# Mutations in a minibinder against a thioesterase domain-containing protein

The binder covers a patch of strands on its target, a thioesterase domain-containing protein, along with adjoining loops and a helix. Leucine and threonine side chains lie there among charged, mostly acidic ones.

Target sequence: MGIWFKDYNLEAVNSMGKESMTGLLDILVTELGEDSLVGTMPVDHRTKQPFGLLHGGASCVLAESLGSIASNLVVDGSKYAAVGQCINANHIKSARSGLVTGYCKAIHLGKSSHVWEINIYNEDKALVCVSRLTMAIFEKR

Starting minibinder, 89 residues: GREEARRLIEEMAALARRYLARRNVPDFARPVMRQFAKFLEEARRDPERAIRKARTYERLLRALVASARDDGGELRRQLRLLERLRRLR

The predicted pose of the binder on its target:
Amino acid sequence: MGIWFKDYNLEAVNSMGKESMTGLLDILVTELGEDSLVGTMPVDHRTKQPFGLLHGGASCVLAESLGSIASNLVVDGSKYAAVGQCINANHIKSARSGLVTGYCKAIHLGKSSHVWEINIYNEDKALVCVSRLTMAIFEKR
Amino acid sequence: GREEARRLIEEMAALARRYLARRNVPDFARPVMRQFAKFLEEARRDPERAIRKARTYERLLRALVASARDDGGELRRQLRLLERLRRLR
Repeated sequence: MGIWFKDYNLEAVNSMGKESMTGLLDILVTELGEDSLVGTMPVDHRTKQPFGLLHGGASCVLAESLGSIASNLVVDGSKYAAVGQCINANHIKSARSGLVTGYCKAIHLGKSSHVWEINIYNEDKALVCVSRLTMAIFEKR
Repeated sequence: GREEARRLIEEMAALARRYLARRNVPDFARPVMRQFAKFLEEARRDPERAIRKARTYERLLRALVASARDDGGELRRQLRLLERLRRLR
């Protein structure tokens, strides 16, 4: 169970974003660890910039998606919601095809904010993006 | 060897095509199998590169196997074939 509010399975996790940008880009969570999760995103016409490399903005979408999913799994969703507040990213190596894999790990889990680190790698295991995401946690009405 | 890698890739490609042709493919499984099929097309052209990348797709297939209720064992067979491919040198 780790940091998560309850015992989630991957089918449930991946169903949450099916009708959103996450589903549109085929972003999938493939592992759920004790304080982390792993997800993938295709490198194709939906995520490439005009010259055929993975768009840096698409990497930010993957990072934001994984951190947002993670925060919403940590909190009691009946009482709290998590929304993205700030993302910082540095784009390092490129990707031209296949998948990129994001590793999302908890840095800080406070009452009003969560901080996640998301590192993204290409299929040759080169670092494509290093990022940090702050999620704002607020009580639902 | 190289000939065994080609046989494994062709077997996996055929299974993937049959899987994607089903009417009742679960929504979660469809994008996974689409990406795996693209990998296999590239693998057909460059088996040695495919062996180096197999772990990424092994992780993807393993996540699918863990989530699937009933596939008649087809996804597990794909995973076993991919594990065999990864272990070739």

Every structure and outcome here is computed, and none is measured. Each variant is compared with the parent sequence, the best design so far, which changes only where stated. Positions refer to the binder, and target residues are identified as such.

## A to R at position 63

Is this variant a stronger or a weaker candidate for binding? Weaker, the prediction suggests. A63, in helix 3, rests against target T30, and with arginine the binder has no reliable placement. The long side chain probably lacks room.

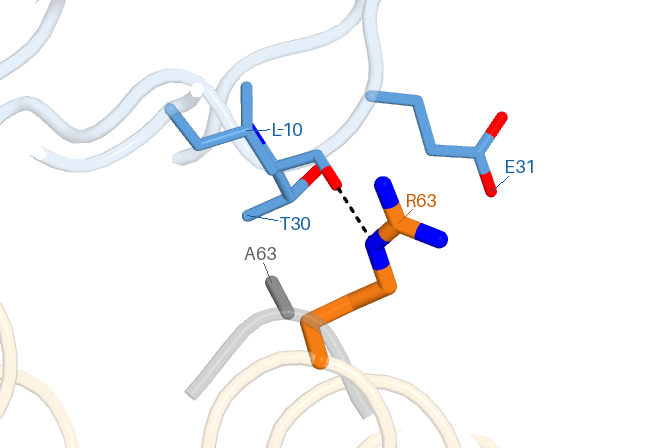
A to R at position 63 near target L10, T30 and E31, with the old side chain gray, the new one orange and target residues blue. Only one of the repeated predictions is pictured each time, with dashes for its possible hydrogen bonds; the text counts only contacts that most of the models share.

## Y to K at position 57

Which way does binding move? Sharply downward, as modelled. Y57, in helix 3, lies against target L99 and E123 and hydrogen-bonds to the latter. Lysine could in principle pair with that glutamate, yet the binding arrangement becomes uncertain, suggesting that charge cannot replace tyrosine's fit.

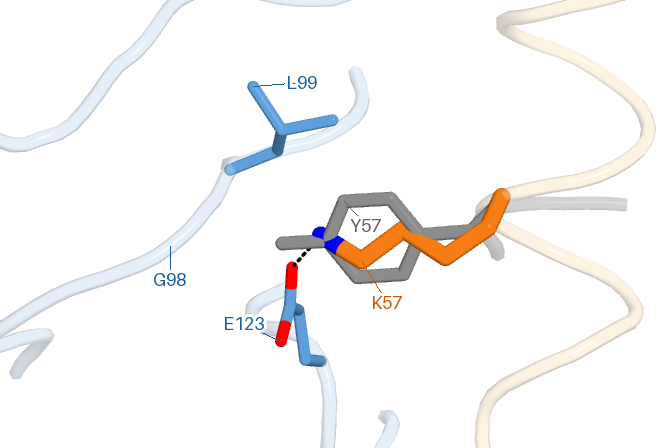
Y to K at position 57, with target G98, L99 and E123.

## Q to H at position 35

Is binding preserved? No, it is predicted to fall greatly. Q35, in helix 2, nestles against target P42 and L99. Histidine yields no dependable complex, perhaps because its rigid ring cannot fit where the flexible glutamine does.

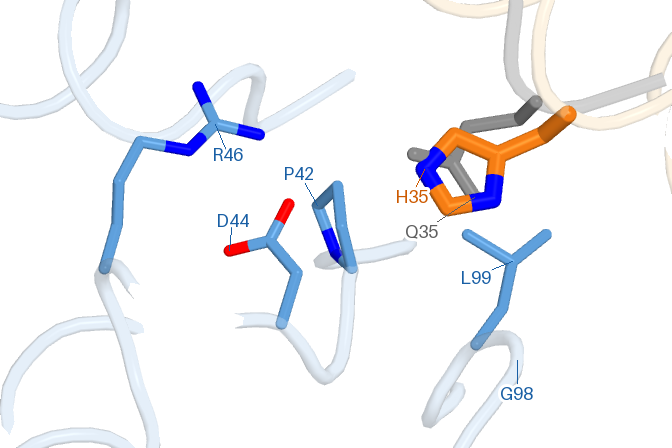
Q to H at position 35, with target P42, D44 and L99.

## R to V at position 55

Does this mutation weaken binding? No, computed binding looks unaffected. R55, in helix 3, has no lasting target contact, and valine only grazes target K125. Binder F28 gains contact with target E11, to no evident benefit.

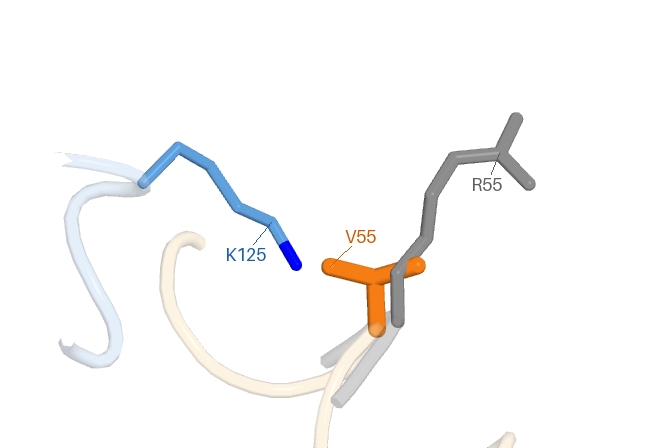
R to V at position 55, with target K125.

## Y to F at position 57

What does this mutation do to affinity? It lowers predicted affinity greatly. Phenylalanine keeps the ring but lacks the hydroxyl, and the binder no longer settles convincingly. This points to the hydrogen bond with target E123 as important.

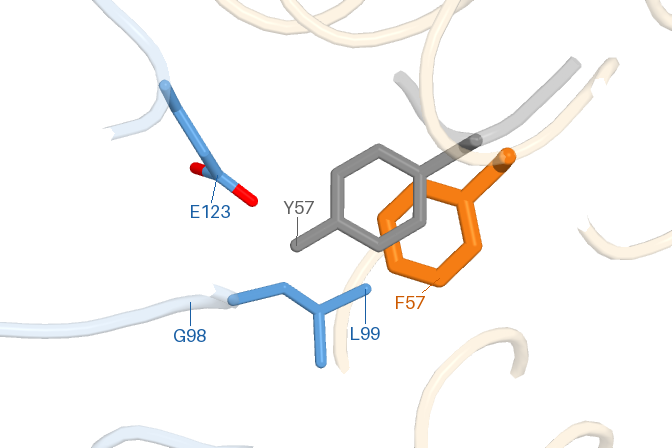
Y to F at position 57, with target G98, L99 and E123.

## Y to N at position 57

Does asparagine make a stronger or a weaker candidate? Far weaker, by prediction. No trustworthy placement emerges. Asparagine can form hydrogen bonds, but is probably too short to reach target E123 while covering target L99.

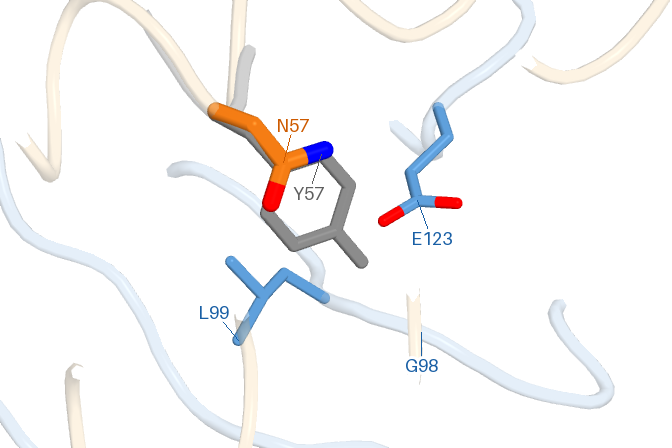
Y to N at position 57, overlaid on the parent's pose, with target G98, L99 and E123.

## Y to L at position 57

In which direction does binding change? Modelled binding deteriorates severely. Leucine might suit target L99, but it offers target E123 no hydrogen bond, and the complex is left poorly defined. Hydrophobicity alone appears insufficient.

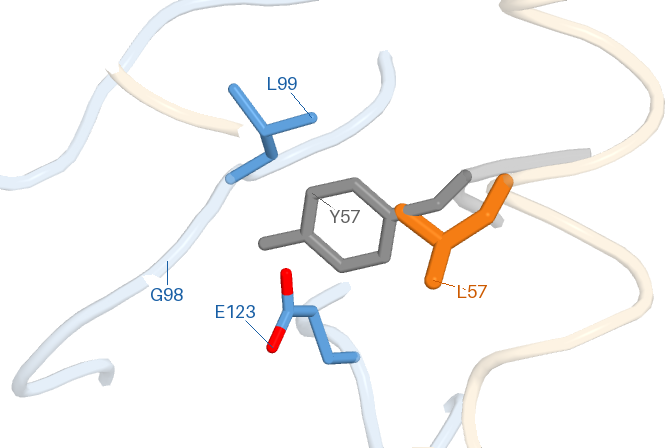
Y to L at position 57, overlaid on the parent's pose, with target G98, L99 and E123.

## A to E at position 63

Does binding hold up? No, a large loss is predicted. Alanine's contact with target T30 gives way to an uncertain arrangement. Since both charges fare badly here, size is a likely cause, and the acidic target surface may further penalize glutamate.

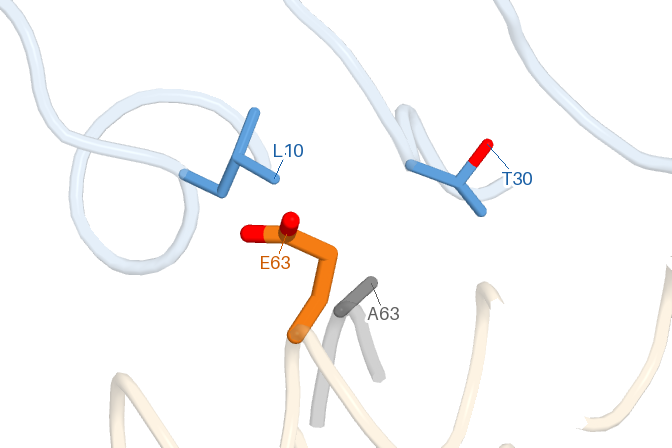
A to E at position 63, with target L10 and T30.

## L to F at position 60

Does phenylalanine weaken binding? Yes, greatly, in the prediction. L60, in helix 3, only brushes target T30, T40 and L99. A larger residue might seem able to close the gap, but the binder finds no clear seat, so the ring may crowd this surface.

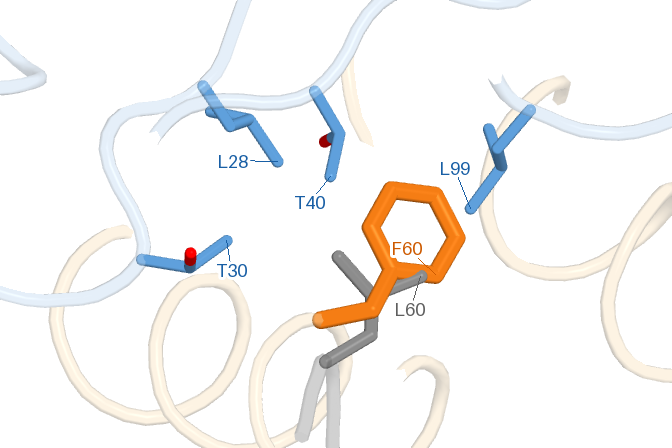
L to F at position 60, with target L28, T30, T40 and L99.

## R to E at position 55

What happens to affinity? It is predicted to rise. Where arginine has no steady partner, glutamate forms a salt bridge with target K125, and binder S67 also gains contact with target L10. Removing the positive charge with valine makes little difference, so the new charge pair probably explains the gain. This variant becomes the parent sequence.

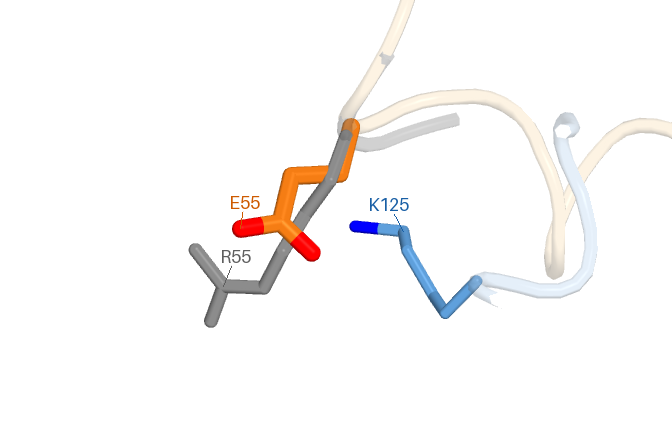
R to E at position 55, with target K125.

## S to Y at position 67

Is this a stronger or a weaker candidate? Weaker, as computed. S67, in helix 3, sits against target L10 and E11. Tyrosine keeps both and adds target N9, so the contacts do not explain the decline.

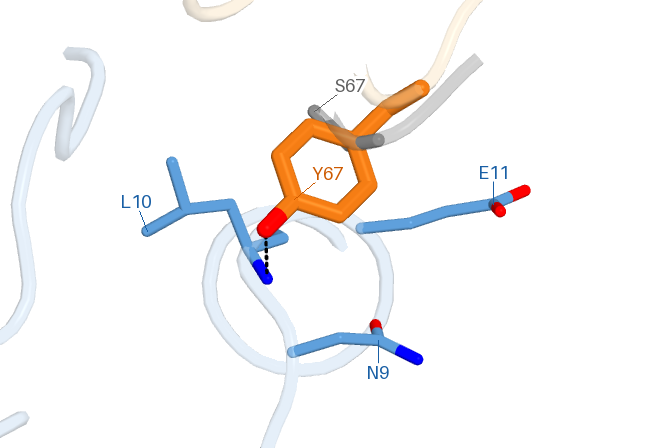
S to Y at position 67, with target N9, L10 and E11.

## R to P at position 49

Does binding shift up or down? Neither, to judge by the prediction. At this position in helix 3, neither residue touches the target consistently. Binder R59 picks up contact with target T30 without apparent effect.

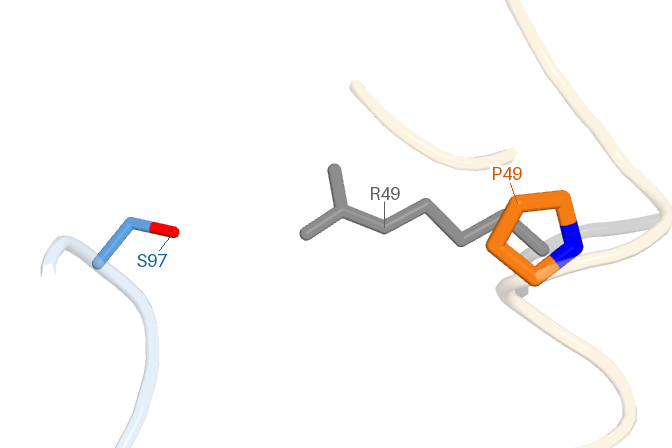
R to P at position 49, with target S97.

## S to G at position 67

Is binding preserved? Yes, modelled binding is essentially unchanged. Glycine gives up serine's packing against target L10 and E11, merely skimming the latter, while binder R59 meets target T30. Serine's contacts seem to contribute little.

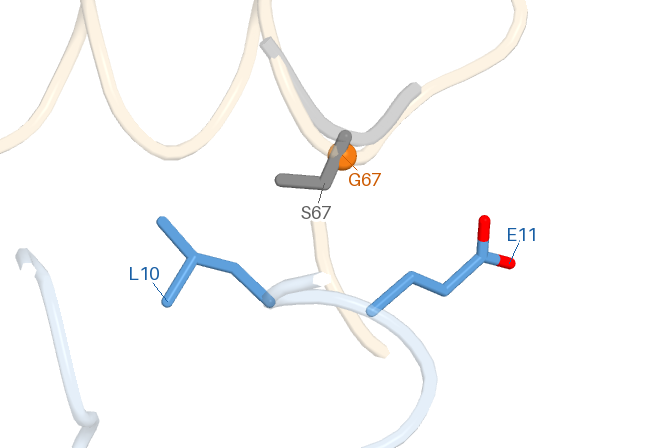
S to G at position 67, with target L10 and E11.

## P to R at position 31

Does arginine weaken binding? No, it is expected to strengthen it. P31, in helix 2, simply leans on target D26. Arginine forms a salt bridge with that aspartate, hydrogen-bonds to the backbone of target I27 and lies along target L28, so its charge and reach plausibly both help.

Elsewhere, binder F28 meets target E11, and binder R59 hydrogen-bonds to target Y103. Binder D27 loses its salt bridge with target K18, and binder S67 its packing against target L10 and E11. This variant becomes the parent sequence.

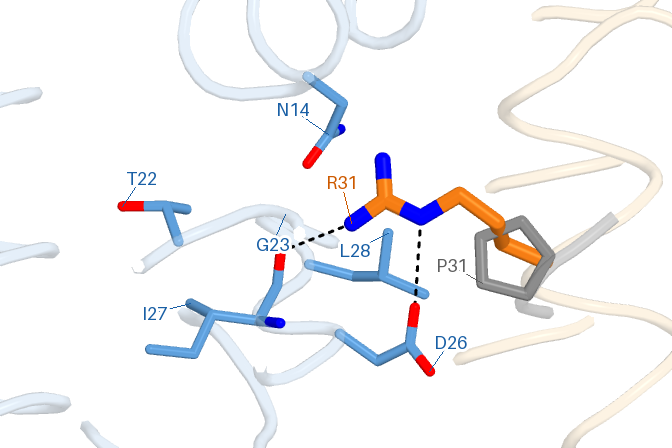
P to R at position 31, with target G23, D26, I27 and L28.

## F to R at position 28

How does affinity respond? Predicted affinity drops. F28, in helix 2, contacts target E11, N14 and L28. Arginine keeps the last two and hydrogen-bonds to the backbone of target N14. However, binder R31 loses its hold on target I27 and L28 while settling against target D26, and binder E42 nears the like-charged target E123. These costs may outweigh the gains, including a salt bridge between binder R49 and target D124.

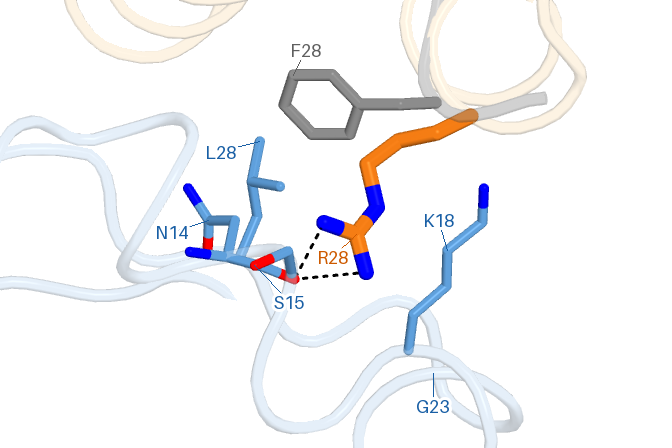
F to R at position 28, with the old binder overlaid on the new pose, near target N14, K18 and L28.

## Y to M at position 57

Does methionine give a stronger or a weaker candidate? Much weaker, as modelled. Tyrosine's contacts with target L99 and E123 vanish, and methionine finds no stable partner. New contacts from binder R31, R34 and L60 to target N14, D26 and L28, respectively, apparently cannot compensate.

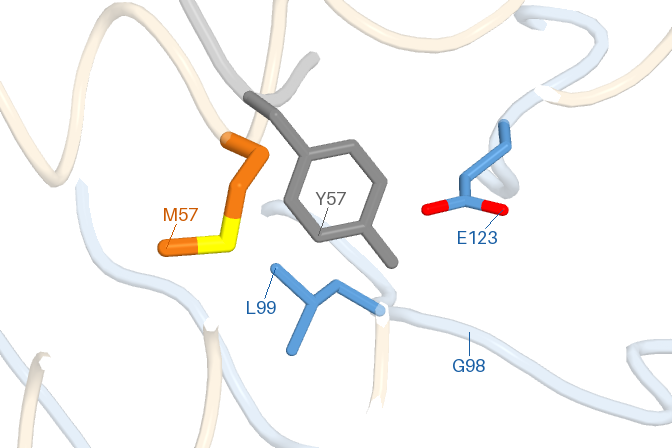
Y to M at position 57, with target G98, L99 and E123.

## S to Y at position 67, alongside binder R31

Which way does binding go in this background? Downward, by prediction. Serine now lies at the fringe of target N9 and E11, and tyrosine only glances off the latter. The added bulk buys no firm contact, though the contacts do not reveal why it hurts.

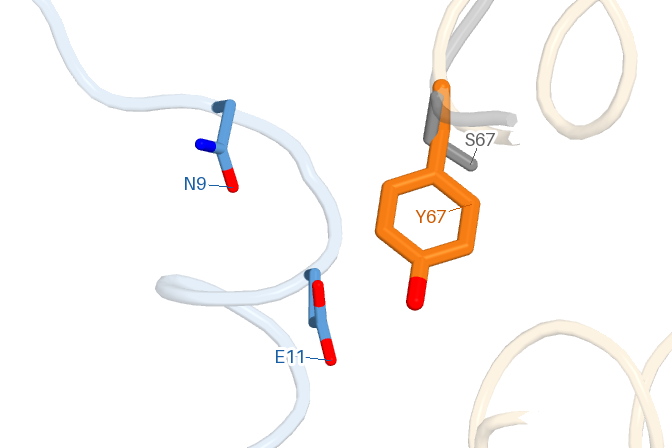
S to Y at position 67, with target N9 and E11.

## L to P at position 60

Is binding preserved? Preserved and improved, in the prediction. Leucine's contact with target L99 is exchanged for proline's with target T30, and binder R59 gains packing against target E31 and V38. Binder F28 loses contact with target E11, and binder R31 its hydrogen bond to target I27.

Proline usually strains a helix, but here its compactness, or a local bend, may let helix 3 sit better on the strands. Limited room would also fit the phenylalanine result. This mutation is carried forward.

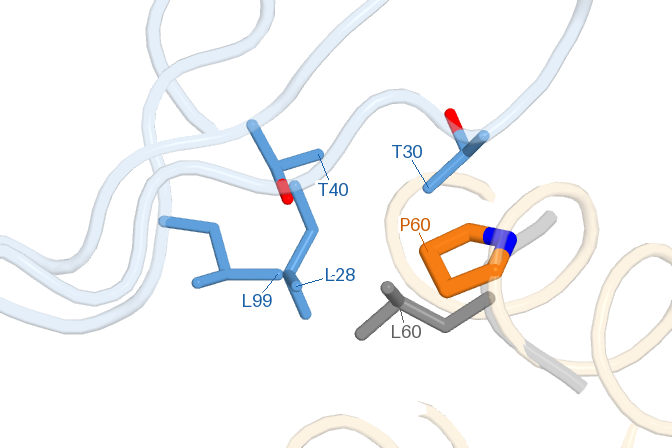
L to P at position 60, with target L28, T30, T40 and L99.

## What this target wants from a binder

The best design overall combines R to E at position 55, P to R at position 31 and L to P at position 60. It is predicted to bind far better than the start, with a confidently modelled interface.

Final sequence: GREEARRLIEEMAALARRYLARRNVPDFARRVMRQFAKFLEEARRDPERAIRKAETYERPLRALVASARDDGGELRRQLRLLERLRRLR

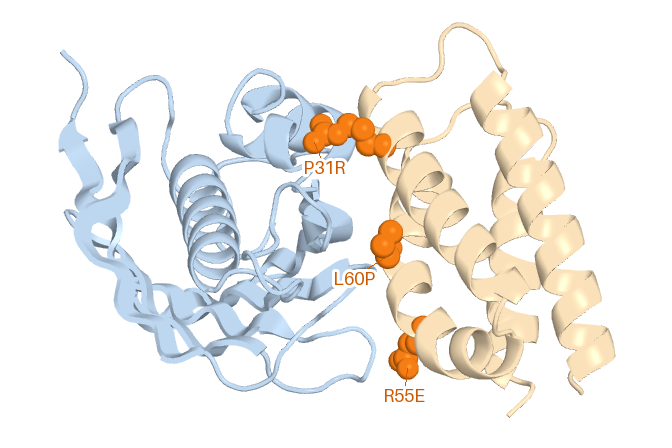
The whole final complex, with the target pale blue, the binder pale orange and the side chains that differ from the start as orange spheres.

The predictions favor tyrosine at position 57, probably because it both covers target L99 and hydrogen-bonds to target E123. Lysine, phenylalanine, asparagine, leucine and methionine all fare far worse. Glutamine is preferred to histidine at position 35, against target P42 and L99, and phenylalanine to arginine at position 28, against target N14 and L28.

Over target T30, they favor compact residues, proline at position 60 and alanine at position 63, and penalize the larger replacements tried. They also favor complementary charges: arginine at position 31 for target D26, and glutamate at position 55 for target K125. Binder K53 and R59 form modelled salt bridges with target D124 and E31, though no variant tests them. Position 49 tolerates proline and position 67 tolerates glycine, but the predictions count against a bulky tyrosine at the latter.